# Nanobody substitutions against a T5p118-like protein

The target is a Xenorhabdus bovienii protein similar to T5p118 of bacteriophage T5, and the sequence used may cover just one domain.

Target sequence: MITQGKLKNLLSYNPDSGEFYWNESKNNQLKAGDKAGWINGEGYINIEIEGMCYKSHRLAWLYMYGYTPKIIDHINRIRNDNRIINLRECDFSENARNRKIQINNKSGRVLNS

Starting nanobody: QVQLVESGGGLAKPGGSLRLSCVATGTTYDINVMGWYRQAPGKDRELVAEIFINGFARYADSVKGRFTISRDDAKNAVYLQMSDLKSEDTAVYYCNIIIVKRRGGEVTVDTYWGQGTRVTVSS

Predicted structure:
Amino acid sequence: MITQGKLKNLLSYNPDSGEFYWNESKNNQLKAGDKAGWINGEGYINIEIEGMCYKSHRLAWLYMYGYTPKIIDHINRIRNDNRIINLRECDFSENARNRKIQINNKSGRVLNS
Amino acid sequence: QVQLVESGGGLAKPGGSLRLSCVATGTTYDINVMGWYRQAPGKDRELVAEIFINGFARYADSVKGRFTISRDDAKNAVYLQMSDLKSEDTAVYYCNIIIVKRRGGEVTVDTYWGQGTRVTVSS
């Protein structure tokens, strides 16, 4: 599992374009500043980091928010559009478990499990 | 309100140098990405260089080795040192900044553009 800190050390993410770029050259085929990743057969962008393959939209979330939700959806349903504003957490729901209280208000009263 | 003020454009001869400056005012947020784009007549706007808050900079292939981008976060400024200018560098250059705001678990991305400063490279 890659950490946010290691991710930021290896790659830079432009949240307006949704693209990741390598911070340093790794070999003759991967140069500093190159776009990271490729589109897989399902339309997602994959990025290989140190032998492990990741989905770019999940890395974008980790980069921007510092954690990784169970499910991250593309709002416009275009799977290679990884601008952070096009991503949403679908970690459930969770809300369903214990928030009976009023929600308070909504803002500071939600507890994570 | 956020405003970007560009300066440093003008006329240069081939092989010459110019330094573009852009200062952002009207925000207290950290600026995540600062950059320069350019648009020549009849062409689409293209990235020239951008620099991330961690100091990483990337460049269009056509300017690598000739242009250097830098940022001064104390002044909210971004600079483009342009050297070995060529006629194909003639364009209007636009400053661009990207501010990411985090409030209550939400993230918004605000993108701002300058008005442009003209660079002309001709003999």
């Amino acid at each position: 599992m890659i950490t946010q800190g290691k991710l930021k050390n290896l790659l830079s993410y432009n949240p307006d374009s949704g693209e990741f770029y390598w911070n340093e050259s790794k070999n003759n085929q991967l140069k500093a500043g190159d776009k990271a990743g490729w589109i897989n057969g399902e339309g997602y962008i994959n990025i290989e980091i140190e032998g492990m393959c990741y989905k770019s939209h999940r890395l974008a979330w980790l980069y921007m928010y510092g954690y990784t939700p169970k499910i991250i959806d593309h709002i416009n349903r275009i799977r290679n559009d990884n601008r952070i504003i096009n991503l949403r957490e679908c970690d459930f729901s969770e809300n369903a478990r214990n928030r009976k209280i009023q929600i308070n208000n909504k803002s500071g009263r939600v507890l994570n499990s | 309100q956020v405003q970007l003020v560009e300066s440093g454009g003008g006329l240069a001869k081939p092989g010459g140098s110019l330094r573009l400056s852009c200062v952002a005012t009207g925000t207290t947020y950290d600026i995540n990405v600062m950059g320069w784009y350019r648009q020549a007549p009849g062409k689409d706007r293209e990235l020239v260089a951008e620099i991330f808050i961690n100091g990483f900079a990337r460049y269009a292939d056509s300017v690598k080795g000739r242009f250097t981008i830098s940022r001064d976060d104390a002044k909210n400024a971004v600079y483009l040192q342009m050297s070995d200018l060529k006629s194909e560098d003639t364009a209007v250059y636009y400053c661009n900044i990207i501010i990411v705001k985090r409030r209550g678990g939400e993230v918004t991305v605000d993108t701002y553009w300058g008005q442009g400063t003209r660079v002309t490279v001709s003999s």

The target site includes a strand running from L11 to N14, a loop carrying P15 and D16, and a second strand carrying Y21. Nearby helices contribute K8, W61, Y63, M64, Y65, I84 and I85. Numbering is sequential along each chain and follows no antibody scheme. Every structure and outcome here is a computed prediction, and no binding was measured.

Each trial makes substitutions in the binder and is compared with the current lead, initially the starting nanobody.

## Trial 1: F52I + F56V + T111P

F52I + F56V + T111P sharply decreases predicted affinity, leaving no reliable pose. In the current lead, CDR2 residue F52 lies against target S12, Y13 and N14, while F56 meets target S12, W22, N23 and G33. T111 in CDR3 hydrogen-bonds to target D16. Two rings and a hydroxyl go at once, so their costs cannot be separated.

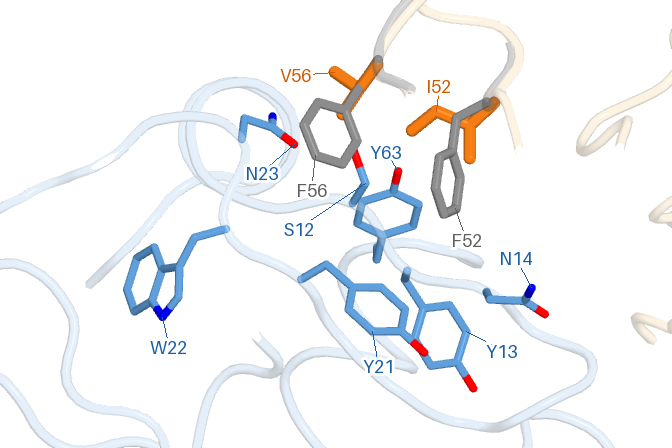
F52I and F56V overlaid on the earlier pose near target S12, N14 and W22, with old side chains gray, new ones orange and target residues blue. Each close-up shows one of several predicted models, with close polar atoms joined by dashes; the description keeps to bonds found in a majority of the models.

## Trial 2: F56Q

With F56Q, predicted affinity decreases steeply, and the binder cannot be placed with confidence. Glutamine is flexible and polar, and probably cannot replace the flat surface that the ring presents to target S12, W22, N23 and G33.

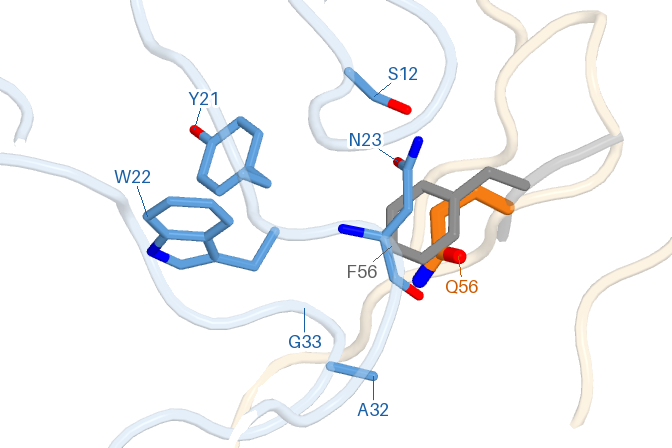
F56Q beside target S12, W22, N23 and G33.

## Trial 3: E50R + G105S

E50R + G105S leaves predicted affinity about the same. In CDR2, arginine only grazes target N14, which glutamate hydrogen-bonded, and CDR3 position 105 loses its faint contact with target Y65. The pose shifts, giving binder N54 and R58 hydrogen bonds to the target backbone at L11 and G33, respectively. These may offset the losses. The current lead stays.

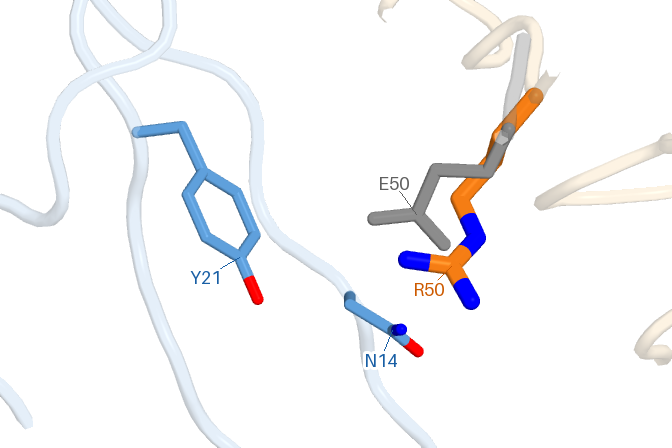
E50R with target N14 and Y21.

## Trial 4: E50S

E50S brings a large decrease in predicted affinity, and no dependable pose emerges. Serine is probably too short to reach target N14. Since the arginine variant holds up without that hydrogen bond, side-chain length may matter more here than charge.

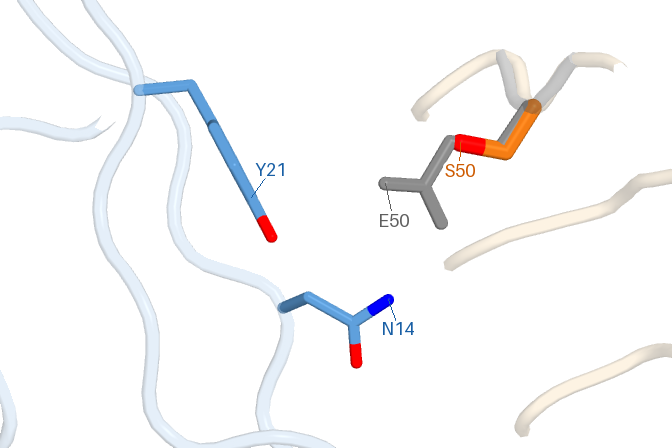
E50S superimposed on the earlier pose, near target N14 and Y21.

## Trial 5: F52L + V109I

Predicted affinity decreases greatly with F52L + V109I, and the binder's placement becomes uncertain. Leucine may cover the target's S12 to N14 stretch less well than a ring. Alternatively, isoleucine may crowd target P15 and I85, where CDR3 residue V109 sits.

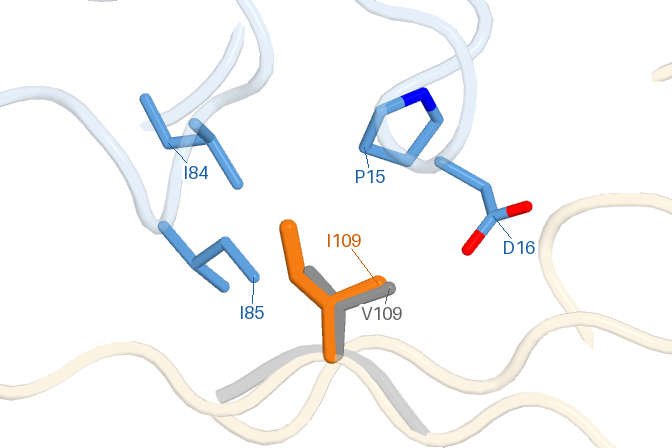
V109I overlaid on the earlier pose, near target P15 and I85.

## Trial 6: R58K

R58K increases predicted affinity and becomes the current lead. Lysine rests on target Y21 as arginine did, but the pose moves. Binder V33 now meets target N14, N54 hydrogen-bonds to the target's L11 backbone, and V100 reaches target I84. Binder V107 and V109 lose contact with target Y65 and I85, respectively. The benefit may come from this reseating, although a similar shift in trial 3 brought none.

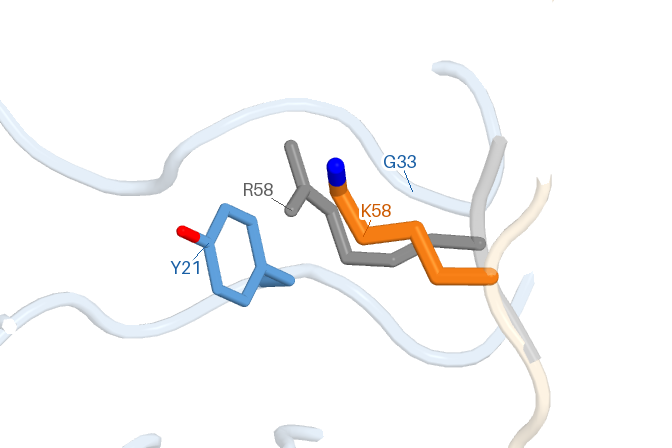
R58K next to target Y21 and G33.

## Trial 7: N32F + R102K

For N32F + R102K, predicted affinity decreases markedly. CDR1 position 32 extends its contact from target P15 to Y63 and M64 as well. In CDR3, R102 had lain against target Y65, hydrogen-bonded to Y67 and formed a salt bridge with E89, whereas lysine only brushes target M64 and Y65. Binder F56 also leaves target A32. Either substitution could be responsible.

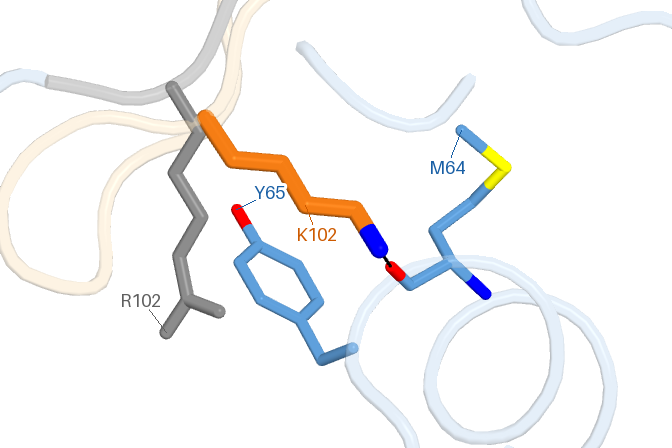
R102K near target M64 and Y65, with the old binder laid onto the new pose.

## Trial 8: E50D + I53F + R102P

E50D + I53F + R102P decreases predicted affinity by a wide margin. Aspartate, like the glutamate before it, just skims target N14, and CDR2 position 53 loses a light touch on target Y63. Proline gives up all of arginine's contacts with target Y65, Y67 and E89 and may also constrain CDR3. That is the most visible loss, but it is not tested alone.

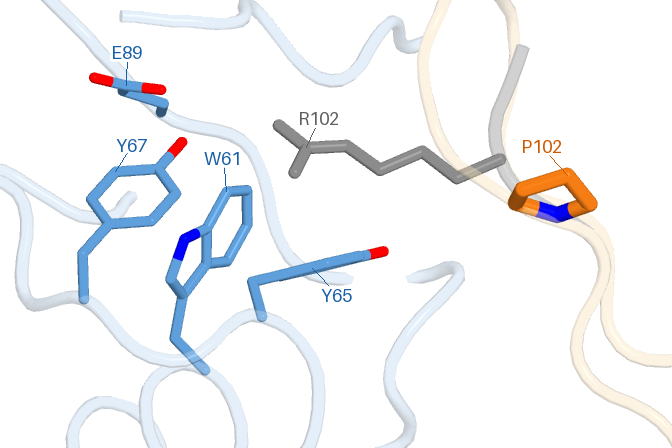
R102P with target W61, Y65, Y67 and E89.

## Trial 9: E50L + K58R

A steep decrease in predicted affinity follows E50L + K58R, with no trustworthy pose. Leucine puts a nonpolar group near the amide of target N14, while arginine undoes the favorable substitution beside target Y21. Both could contribute.

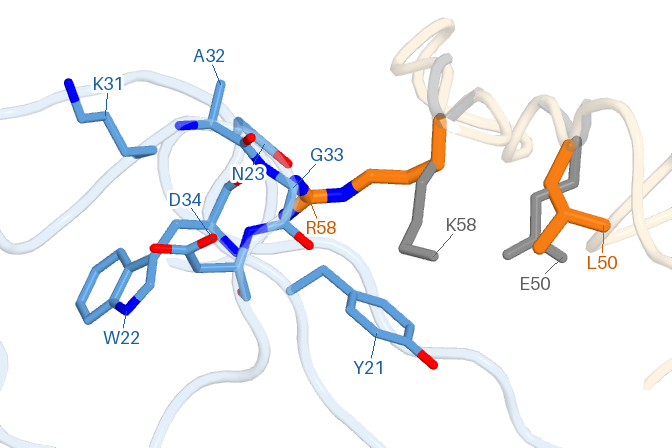
E50L and K58R superimposed on the earlier pose, near target Y21, N23 and G33.

## Trial 10: N32F + K58R + V107P

N32F + K58R + V107P decreases predicted affinity. Phenylalanine adds target Y63 to the P15 contact, arginine adds a hydrogen bond to the target's G33 backbone, and CDR3 position 107 trades target I84 for Y65. As the pose shifts, binder V33 leaves target N14, and N54 loses its hydrogen bonds to the target backbone at K8 and L11. These losses may outweigh the new contacts.

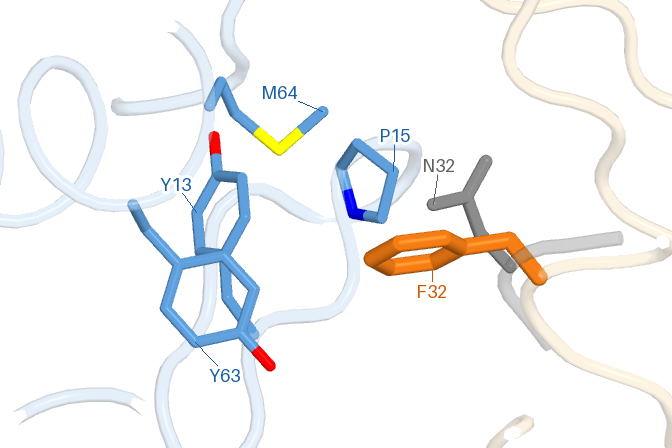
N32F among target Y13, P15, Y63 and M64.

## Trial 11: R102K + Y112Q

Predicted affinity increases with R102K + Y112Q, and the pair joins K58 in the current lead. Lysine gives up the polar bonds to target Y67 and E89 and lies against target W61 and Y65, aromatic rings that can suit its long chain and positive charge. CDR3 position 112 has no lasting target contact before or after, so any effect is presumably indirect. Neither substitution is isolated, but the salt bridge appears dispensable, and N32F becomes the likelier problem in trial 7.

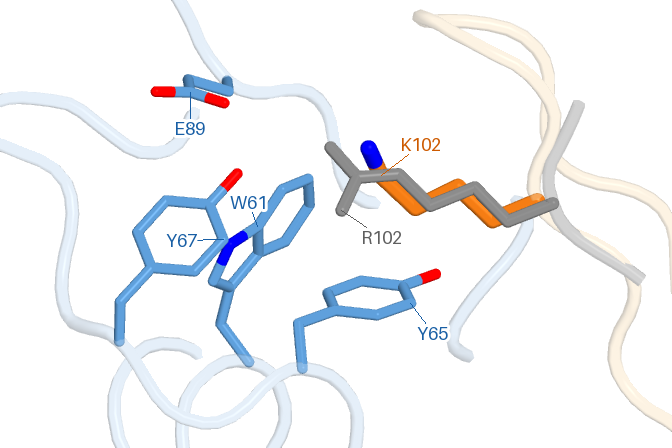
R102K alongside target W61, Y65, Y67 and E89.

## Trial 12: F56Y

F56Y decreases predicted affinity sharply, and the model finds no convincing pose. Phenylalanine here contacts target S12, N23, A32 and G33. With the surrounding residues of this lead, the added hydroxyl may lack room or a partner.

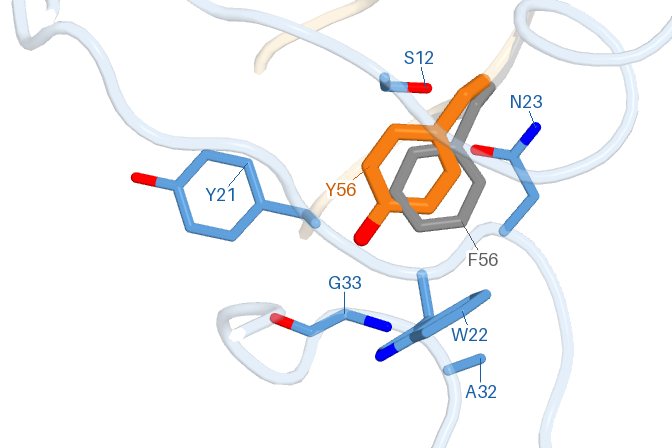
F56Y overlaid on the earlier pose, near target S12, N23, A32 and G33.

## Trial 13: V33K + N54D + V100I

With V33K + N54D + V100I, predicted affinity decreases heavily and the binding position is unresolved. Lysine brings bulk and charge to CDR1 beside target N14. CDR2 residue N54 hydrogen-bonds to target S12 and the backbone of K8 and L11, and aspartate lacks its amide donor. In CDR3, isoleucine may overfill valine's place among target P15, M64 and I84. Any of these could explain the result.

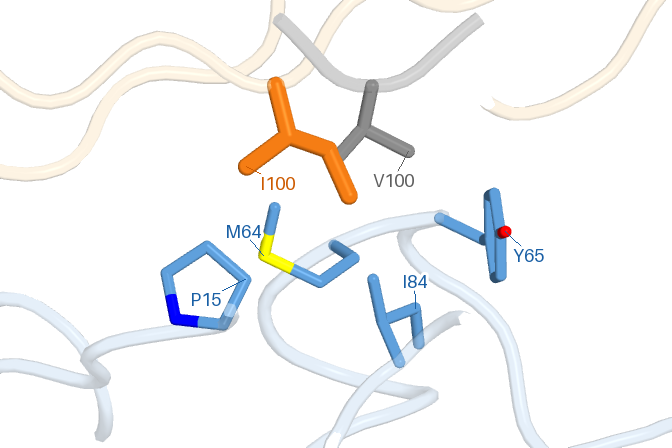
V100I with target P15, M64, Y65 and I84.

## Trial 14: N32L + N54W

N32L + N54W produces a large decrease in predicted affinity. Leucine keeps target P15 but loses M64. Tryptophan still hydrogen-bonds to target S12 and lies against Y63, but the bonds to the target's K8 and L11 backbone disappear. The pose shifts, and binder F52 leaves target Y21. As in trial 10, the decrease accompanies both a hydrophobic residue at 32 and the loss of those backbone bonds.

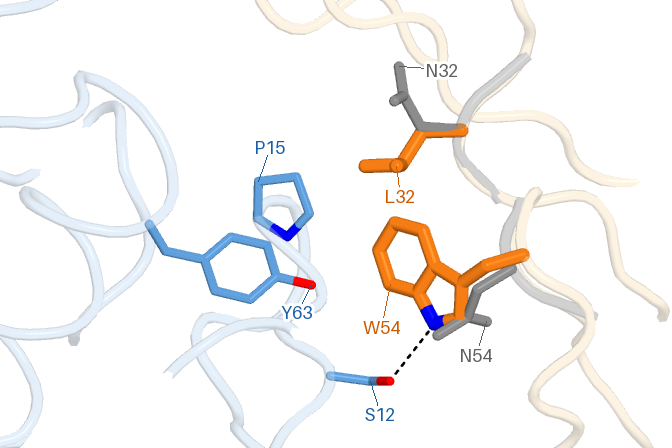
N32L and N54W near target S12, P15 and Y63, with the old binder laid onto the new pose.

## Trial 15: F52I + I53Y

Predicted affinity decreases strongly for F52I + I53Y, which yields no credible pose. Isoleucine replaces a ring spanning target S12, Y13, N14 and Y21, while tyrosine adds bulk where I53 lightly touches target K8 and Y63. Every variant lacking F52 has fared this badly, though each carries other substitutions.

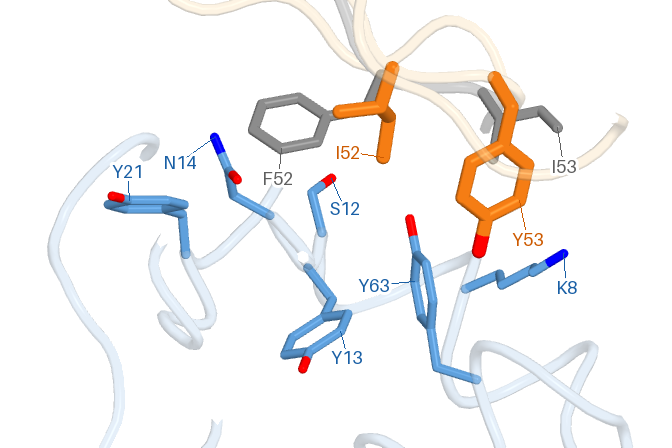
F52I and I53Y superimposed on the earlier pose, near target K8, S12, Y13, N14, Y21 and Y63.

## Trial 16: V33T + F56Y + K58R

V33T + F56Y + K58R increases predicted affinity, and all three enter the current lead. Threonine lightly touches target Y13, N14 and P15, where valine rested on N14. Tyrosine keeps only target N23 of phenylalanine's partners. Arginine hydrogen-bonds to target Y21 and lies against both Y21 and G33. Binder E50 and N54 also gain hydrogen bonds, to target N14 and Y63 respectively. F56Y is unfavorable alone and K58R reverses an earlier gain, so the benefit probably depends on the combination.

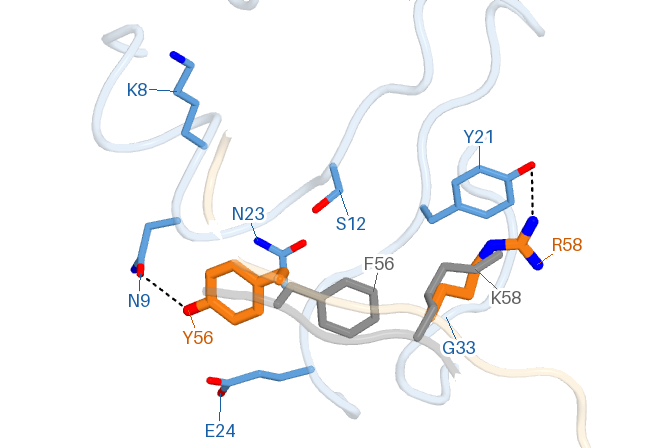
F56Y and K58R near target Y21, N23 and G33.

## The resulting design

The best design comes from trial 16. It differs from the start by V33T + F56Y + R102K + Y112Q, with arginine restored at 58. Its predicted affinity is far higher than the start's, and its interface is modelled with confidence.

Final sequence: QVQLVESGGGLAKPGGSLRLSCVATGTTYDINTMGWYRQAPGKDRELVAEIFINGYARYADSVKGRFTISRDDAKNAVYLQMSDLKSEDTAVYYCNIIIVKKRGGEVTVDTQWGQGTRVTVSS

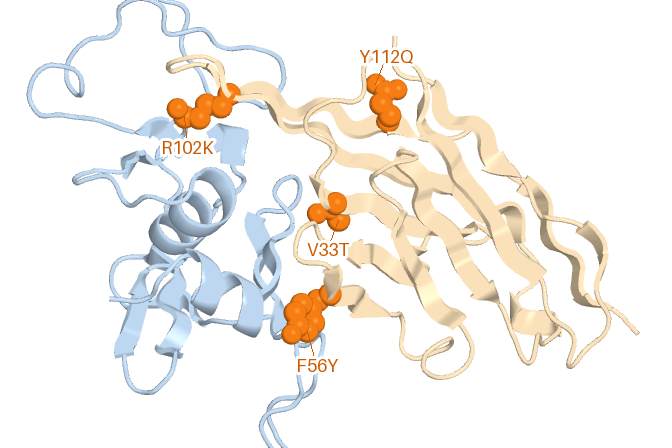
The final complex, with the target pale blue, the binder pale orange and side chains that differ from the start as orange spheres.

## What the predictions favor

The predictions favor a CDR2 seated along the target strands. Binder F52 supplies a ring across target S12 to N14 and Y21, and N54 supplies a small amide for target S12, Y63 and the backbone of K8 and L11. Position 50 seems to need a long polar side chain near target N14. Position 56 favors an aromatic beside target N23, and 58 a long basic residue on target Y21. These two are best chosen together with position 33, since tyrosine at 56 succeeds only alongside T33 and R58.

In CDR3, the favored design places V100 among target P15, M64 and I84, V107 on target I84, and K102 against target W61 and Y65. Binder I98 and T111 meet target D16, the latter through a hydrogen bond.

The predictions argue against serine at 50 and glutamine at 56. On weaker evidence from combined substitutions, they also disfavor aliphatic residues at 52, larger hydrophobics at 32, aromatics at 53, replacement of N54, and proline in CDR3.